Target, a FlgD/Vpr Ig-like domain-containing protein from a candidate division KSB1 bacterium: MRYQISEQGIVSLKIYNLLGQEVKLLLEKKQAPGVYSLKWNGMNNLGLSVPSGVYFLSIEVKNDKGVVFSQIKKMTLLR

Starting nanobody: QVQLAESGGGLVQAGGSLRLSCAASGRASRFFVMGWFRQAPGKERDFVAGIWVGFNYTYYADSVKGRFTITRDNYKNTLYLQMDSLKPEDTAVYYCKGVIQDSRTGEKYDVWGQGTLVTVSS

Backbone model:
Amino acid sequence: MRYQISEQGIVSLKIYNLLGQEVKLLLEKKQAPGVYSLKWNGMNNLGLSVPSGVYFLSIEVKNDKGVVFSQIKKMTLLR
Amino acid sequence: QVQLAESGGGLVQAGGSLRLSCAASGRASRFFVMGWFRQAPGKERDFVAGIWVGFNYTYYADSVKGRFTITRDNYKNTLYLQMDSLKPEDTAVYYCKGVIQDSRTGEKYDVWGQGTLVTVSS
């Protein structure tokens, strides 16, 4: 998955299922503006495989003013 | 303090139609996901239909595909469920659910409505 950051801040990348429940925290760290790549291996926060299907990647950038960027991308997991 | 209020339930004959509404009120809120669930007497609350608000991506339980349609009016901040070709097994209390994202913290949490009864007679 490719994502772009326009403002520096704490970047949170999370996977959600169809019901809006968090499946995986992929990354939470400070990042500068730029274009980045990240891969999800289809495992949840407990390291267990999740079923094939539709999932959503949430991208948030947060600074001292709060959430300054938010984007959601749809993706399909095939096994 | 977001509140969800369902309306539109009632008694209808098999083969008939109903449209449920779920109005959101309270502090300015950003819904992440919204959906409908139902609970028949003596059963657990089951998923019916959902929508990812930012995408207009809709999804349905197999038992209602082709008969029910979920939509959302962003202007009115209202979620709808159009129920066509109703069957007696669709009889249940229908609940609206929203997943709210706090605009300051980014934290997500669930809000449920109080429910509206749908009775489908044969």
């Amino acid at each position: 998955m490719r994502y772009q950051i326009s403002e520096q801040g704490i970047v949170s990348l999370k996977i959600y299922n169809l019901l809006g429940q968090e499946v995986k925290l992929l990354l939470e760290k400070k990042q500068a503006p730029g274009v980045y790549s990240l891969k999800w291996n289809g495992m949840n926060n407990l390291g267990l495989s999740v079923p094939s299907g539709v999932y959503f990647l949430s991208i948030e950038v947060k600074n001292d003013k709060g959430v300054v960027f938010s984007q959601i991308k749809k993706m399909t997991l095939l096994r | 303090q977001v509140q969800l209020a369902e309306s539109g339930g009632g008694l209808v004959q098999a083969g008939g139609s109903l449209r449920l509404s779920c109005a959101a009120s309270g502090r300015a809120s950003r819904f992440f996901v919204m959906g409908w669930f139902r609970q028949a007497p003596g059963k657990e609350r089951d998923f019916v239909a959902g929508i990812w608000v930012g995408f207009n991506y809709t999804y349905y339980a197999d038992s209602v595909k082709g008969r029910f349609t979920i939509t959302r009016d962003n202007y009115k901040n209202t979620l709808y469920l159009q129920m066509d070709s109703l069957k007696p097994e669709d009889t249940a209390v229908y609940y609206c659910k929203g997943v709210i994202q706090d605009s300051r913290t980014g934290e997500k949490y669930d809000v449920w409505g109080q429910g509206t009864l749908v009775t489908v007679s044969s």

The site comprised target strands bearing Tyr16, Phe56 and Ile72, the loop from Asn17 to Gly20, and a charged region around Glu60. The binder's CDR2 covered the hydrophobic surface, while CDR3 made polar contacts. Numbering is sequential along each chain, not by an antibody scheme. All structures were modelled, and every binding verdict is a prediction drawn from them, not a measurement.

## Candidate 1: Phe55 to Leu

Phe55 in CDR2 lay against target Phe56, Ile72 and Lys73. Its mutation to Leu was flagged as raising predicted affinity, and this candidate became the current lead. Leu kept the first two contacts, suggesting that a smaller, branched side chain fitted this patch better.

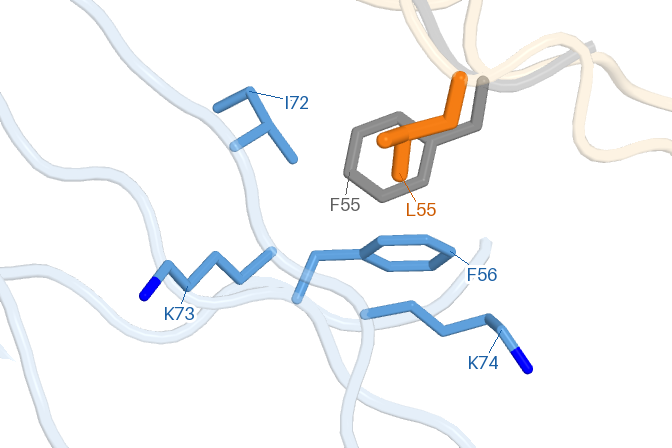
Phe55 to Leu, with the old side chain gray, the new one orange, and target Phe56, Ile72, Lys73 and Lys74 blue. These views use one predicted model apiece and draw its polar contacts as dashes; the text follows the consensus of the predictions, so the two can differ.

## Candidate 2: Lys108 to Glu

Lys108 in CDR3 touched target Tyr16 and formed a salt bridge with Glu60. The Glu variant's estimated affinity was lower than the current lead's, so Lys stayed. Glu hydrogen-bonded to Tyr16, but losing the bridge and approaching the target's negative Glu22 probably cost more. Binder Tyr59 also lost its hydrogen bond to target Leu18.

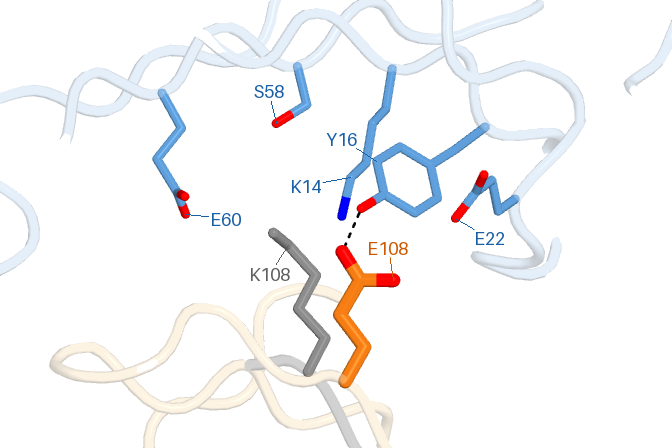
Lys108 to Glu, with target Tyr16, Glu22 and Glu60.

## Candidate 3: Gly54 to Glu

Gly54 in CDR2 had no stable target contact. With Glu there, the interface was predicted to strengthen, and the mutation was kept. Glu only grazed target Ile72, so the benefit may have been indirect: binder Arg30 gained a hydrogen bond to target Ser70.

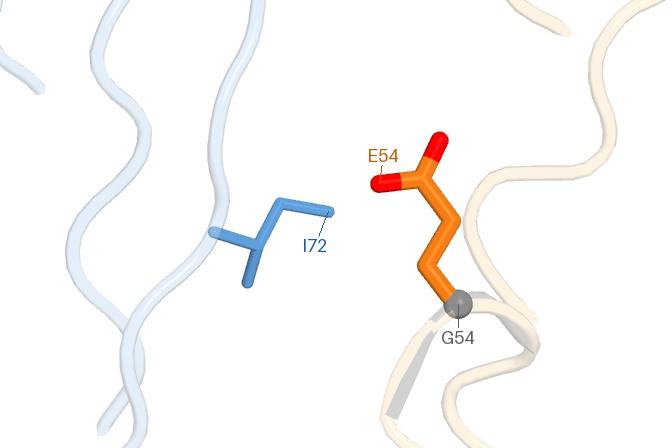
Gly54 to Glu, with target Ile72.

## Candidate 4: Val99 to Lys, Ser103 to Arg

In CDR3, Val99 brushed target Leu19 and Ser103 brushed target Val67. The two mutations were predicted to help binding, and both joined the current lead. Lys99 settled against target Gly20, Arg103 remained peripheral, and binder Arg30 gained a salt bridge to target Glu60. Neither mutation could be credited alone.

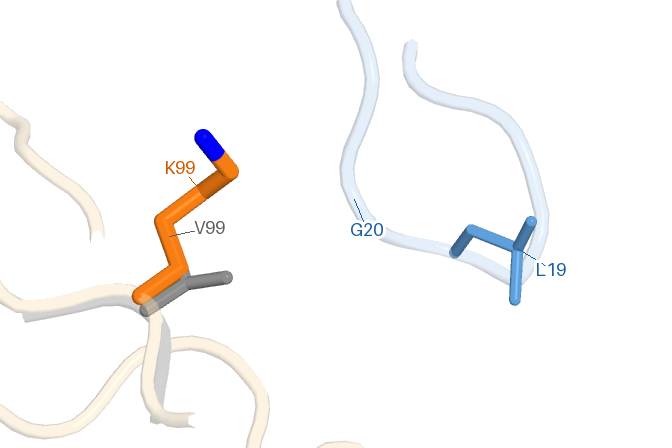
Val99 to Lys, with target Leu19 and Gly20.

## Candidate 5: Tyr57 to Phe, Tyr59 to Arg

In CDR2, Tyr57 covered target Val54, Phe56 and Lys74, while Tyr59 touched target Leu18 and hydrogen-bonded to its backbone. The pair's computed effect on binding was a large reduction, and it was dropped. Packing persisted, but the hydrogen bond disappeared and binder Lys108 came near target Lys14. The lost bond and charge repulsion may both have contributed.

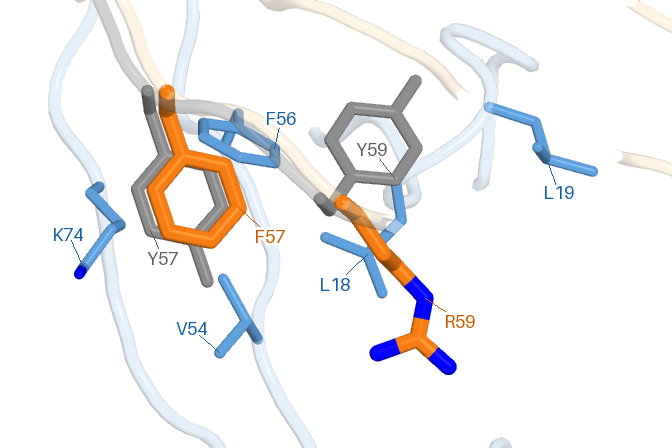
Tyr57 to Phe and Tyr59 to Arg, with target Leu18, Val54, Phe56 and Lys74.

## Candidate 6: Leu55 to Phe, Tyr57 to Lys

Leu55 rested on target Phe56 and Ile72, and Tyr57 on target Val54, Phe56 and Lys74. In predicted binding, this pair was a long step backward, and the current lead stood. The binder could not be placed reliably, so contacts offered no explanation. Plausibly, replacing a ring with a positive charge beside target Lys74 compounded the return to Phe55.

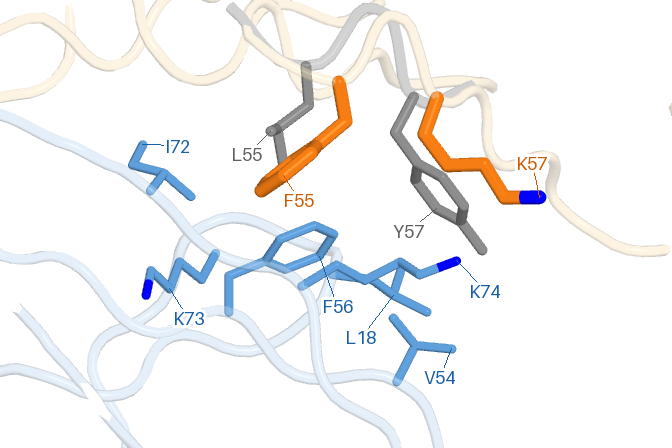
Leu55 to Phe and Tyr57 to Lys, with target Val54, Phe56, Ile72 and Lys74.

## Candidate 7: Phe32 to Ser

Phe32 in CDR1 spanned target Tyr16 and Ile72. Ser was flagged for a steep fall in predicted affinity and was discarded. It made no lasting contact, probably being too short and polar for this surface. The salt bridge from binder Arg30 to target Glu60 also vanished.

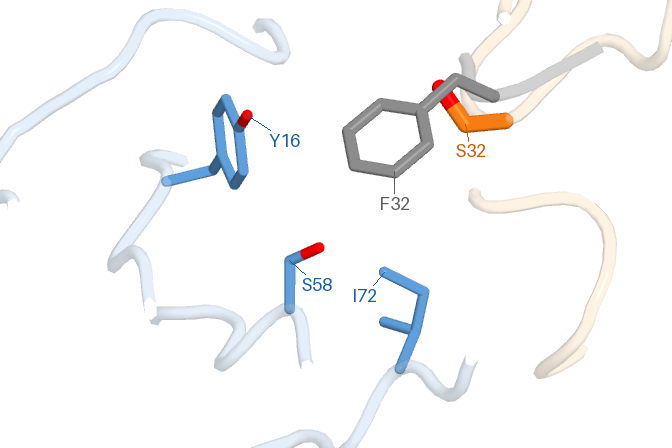
Phe32 to Ser, with target Tyr16, Ser58 and Ile72.

## Candidate 8: Leu55 to Tyr

Leu55 contacted target Phe56 and Ile72. The Tyr variant's affinity was estimated to be far below the current lead's, so Leu remained. Tyr additionally reached target Lys73 and Lys74 and hydrogen-bonded to the backbone of Ile72 and Lys74. However, binder Phe32 lost target Tyr16, and binder Arg30 lost its salt bridge. Accommodating the ring apparently disturbed the interface elsewhere.

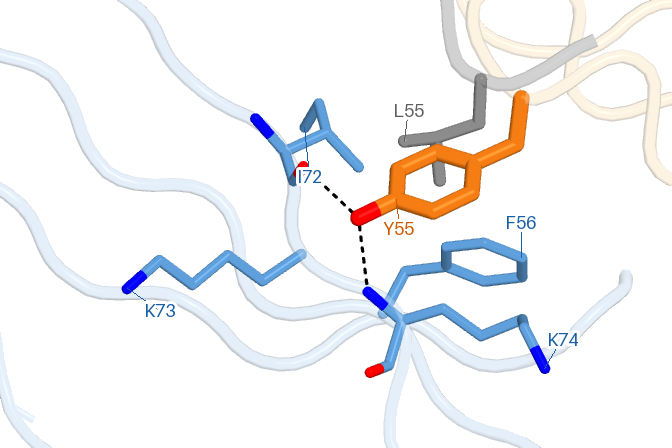
Leu55 to Tyr, with target Phe56, Ile72, Lys73 and Lys74.

## Candidate 9: Tyr59 to Val

Tyr59 held target Leu18 through packing and a hydrogen bond to its backbone. With Val, the modelled interface became weaker, and Tyr was retained. Val still touched Leu18 but has no hydroxyl, which suggests that the hydrogen bond mattered.

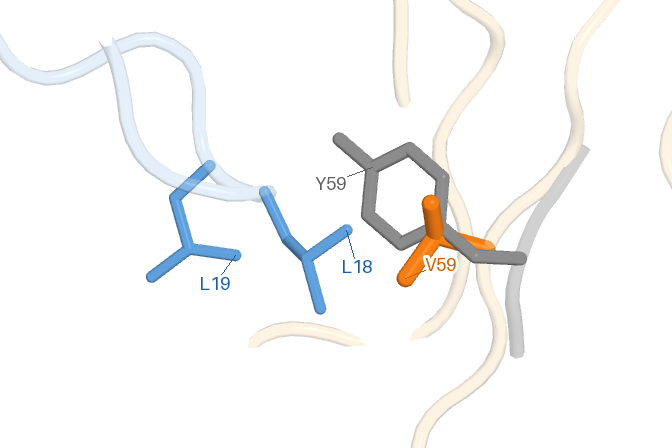
Tyr59 to Val, with target Leu18 and Leu19.

## Candidate 10: Phe32 to Met, Arg103 to Met

Phe32 lay on target Tyr16 and Ile72, while Arg103 skimmed target Val67. Together the mutations were predicted to aid binding, and both were carried forward. Met32 kept only Tyr16, whereas Met103 nestled against Val67 and formed a backbone-to-backbone hydrogen bond with it. That anchor may have outweighed binder Lys108 nearing target Lys14, though neither mutation was tested alone.

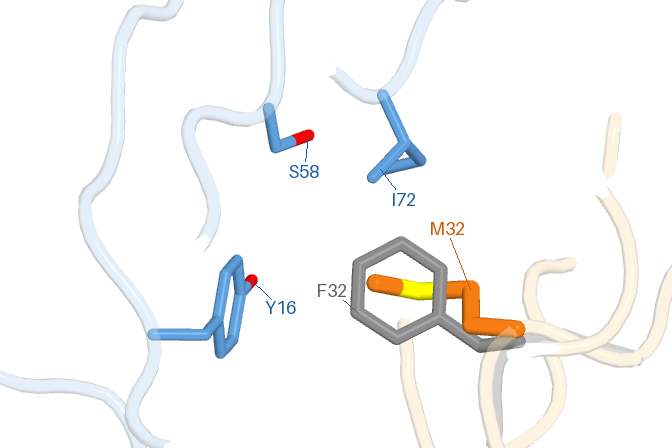
Phe32 to Met, with target Tyr16, Ser58 and Ile72.

## Candidate 11: Glu54 to Tyr

Glu54 made glancing contact with target Gln71 and Ile72. Judged against the current lead, Tyr reduced expected binding and was not adopted. The ring found no steady partner. Contacts explained little here, although a negative charge may suit the target's lysine-bearing strand.

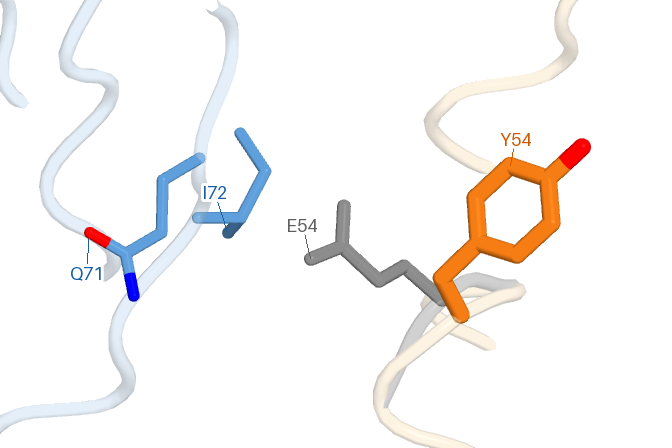
Glu54 to Tyr, with target Gln71 and Ile72.

## Candidate 12: Leu55 to Met

Leu55 now touched target Phe56, Ile72 and Lys74. For computed binding, Met was a step back from the current lead and was set aside. Its partners were identical, leaving the loss unexplained by contacts. Leucine's compact branching may fit better than either a flexible chain or a ring.

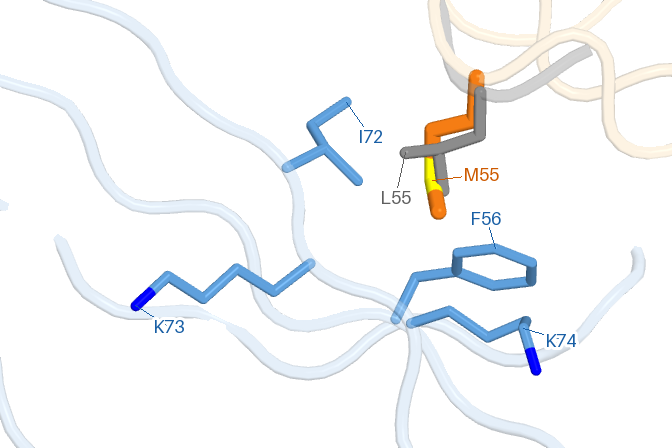
Leu55 to Met, with target Phe56, Ile72 and Lys74.

## Candidate 13: Gly106 to Ser, Lys108 to Leu

In CDR3, Gly106 grazed target Val67, and Lys108 paired with target Glu60 while lying near Lys14. The candidate was flagged for lower predicted affinity and dropped. Ser106 hydrogen-bonded to Glu60, Leu108 leaned on target Tyr16, and binder Met32 reached target Ile72. These gains apparently did not repay the lost salt bridge.

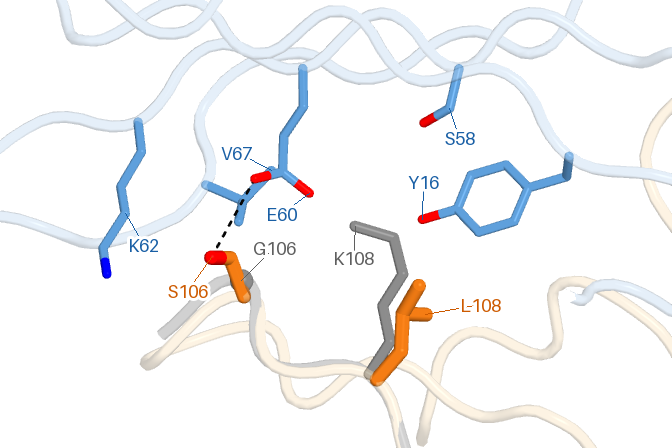
Gly106 to Ser and Lys108 to Leu, with target Tyr16, Glu60 and Val67.

## Candidate 14: Trp52 to Phe, Glu54 to Arg

Trp52 in CDR2 contacted target Tyr16, Leu18, Gly20, Phe56 and Ile72 and hydrogen-bonded to the Leu18 backbone. Glu54 brushed target Gln71 and Ile72. This variant's estimated affinity fell far below the current lead's, and neither mutation was kept. No dependable binding geometry emerged. Phe lacks tryptophan's breadth and hydrogen-bond donor, but the charge reversal could also have been responsible.

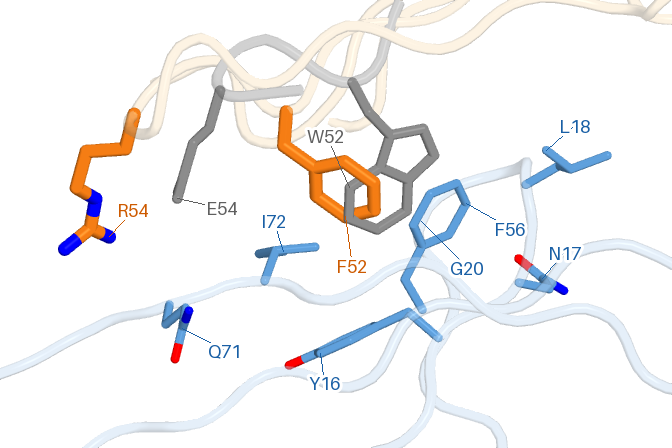
Trp52 to Phe and Glu54 to Arg, with target Tyr16, Leu18, Phe56 and Ile72.

## Candidate 15: Asp102 to Glu, Lys108 to His

Asp102 in CDR3 had no consistent partner, and Lys108 bridged to target Glu60 near Lys14. Under these mutations, the interface was predicted to be about as strong as before, and the current lead stayed. Glu102 skimmed target Val67, while His108 hydrogen-bonded to target Tyr16 and Glu60, possibly compensating for the salt bridge.

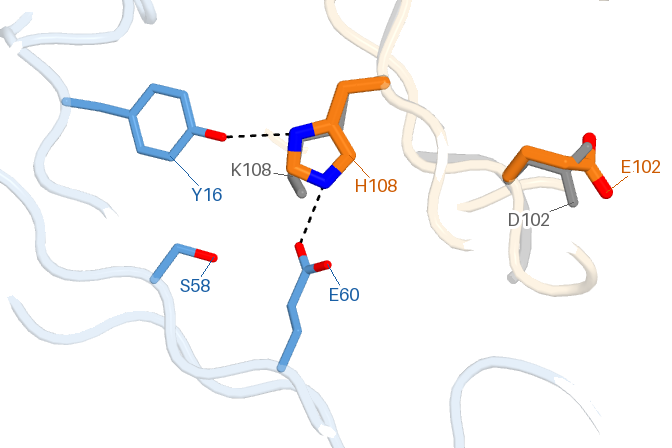
Asp102 to Glu and Lys108 to His, with target Tyr16, Ser58 and Glu60.

## Candidate 16: Met32 to Lys

Met32 sat against target Tyr16. Lys was predicted to hinder binding severely and was rejected. It exchanged that packing for a hydrogen bond to target Ser70. As with Ser, the result suggests that this position needs a sizeable nonpolar side chain.

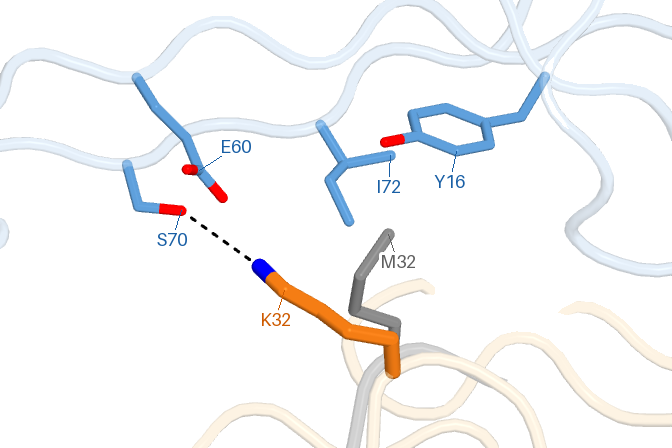
Met32 to Lys, with target Tyr16 and Ser70.

## The resulting design

Candidate 10 was best overall, with far better predicted binding than the start. It carried Phe32 to Met, Gly54 to Glu, Phe55 to Leu, Val99 to Lys and Ser103 to Met.

Final sequence: QVQLAESGGGLVQAGGSLRLSCAASGRASRFMVMGWFRQAPGKERDFVAGIWVELNYTYYADSVKGRFTITRDNYKNTLYLQMDSLKPEDTAVYYCKGKIQDMRTGEKYDVWGQGTLVTVSS

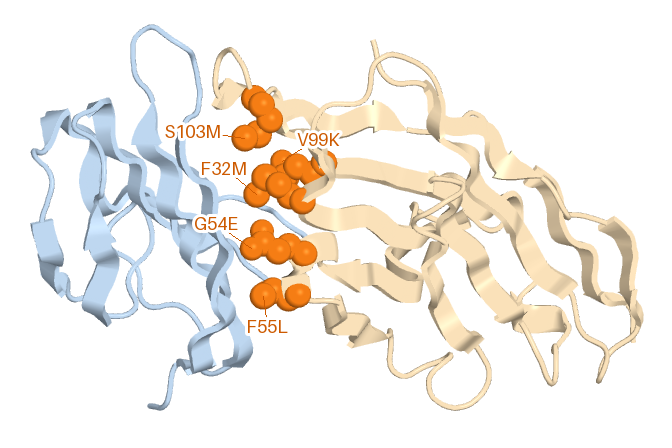
The final complex, with the target pale blue, the binder pale orange, and side chains differing from the start as orange spheres.

## What this target wants

The predictions favored hydrophobic coverage of target Tyr16, Phe56 and Ile72: a broad Trp at binder position 52, compact Leu at 55, Tyr at 57, and Met or Phe at 32. Binder Trp52 and Tyr59 supplied hydrogen bonds to the target's Leu18 backbone. Positions 52 and 57 were changed only alongside other mutations, so their requirements are less certain.

Around that core, the models preferred Glu at binder position 54 and, at 108, a partner for target Glu60, either Lys or possibly His. Binder Lys99 on target Gly20 and Met103 on target Val67 each arrived in a favorable pair, while binder Gln101 and Thr105 hydrogen-bonded to target Glu60 and Lys62, respectively.

The predictions argued against polar residues at 32, rings or Met at 55, Glu at 108, and removing the Tyr59 hydrogen bond. Extra contacts were a poor guide to predicted binding when they came at the expense of packing on target Tyr16.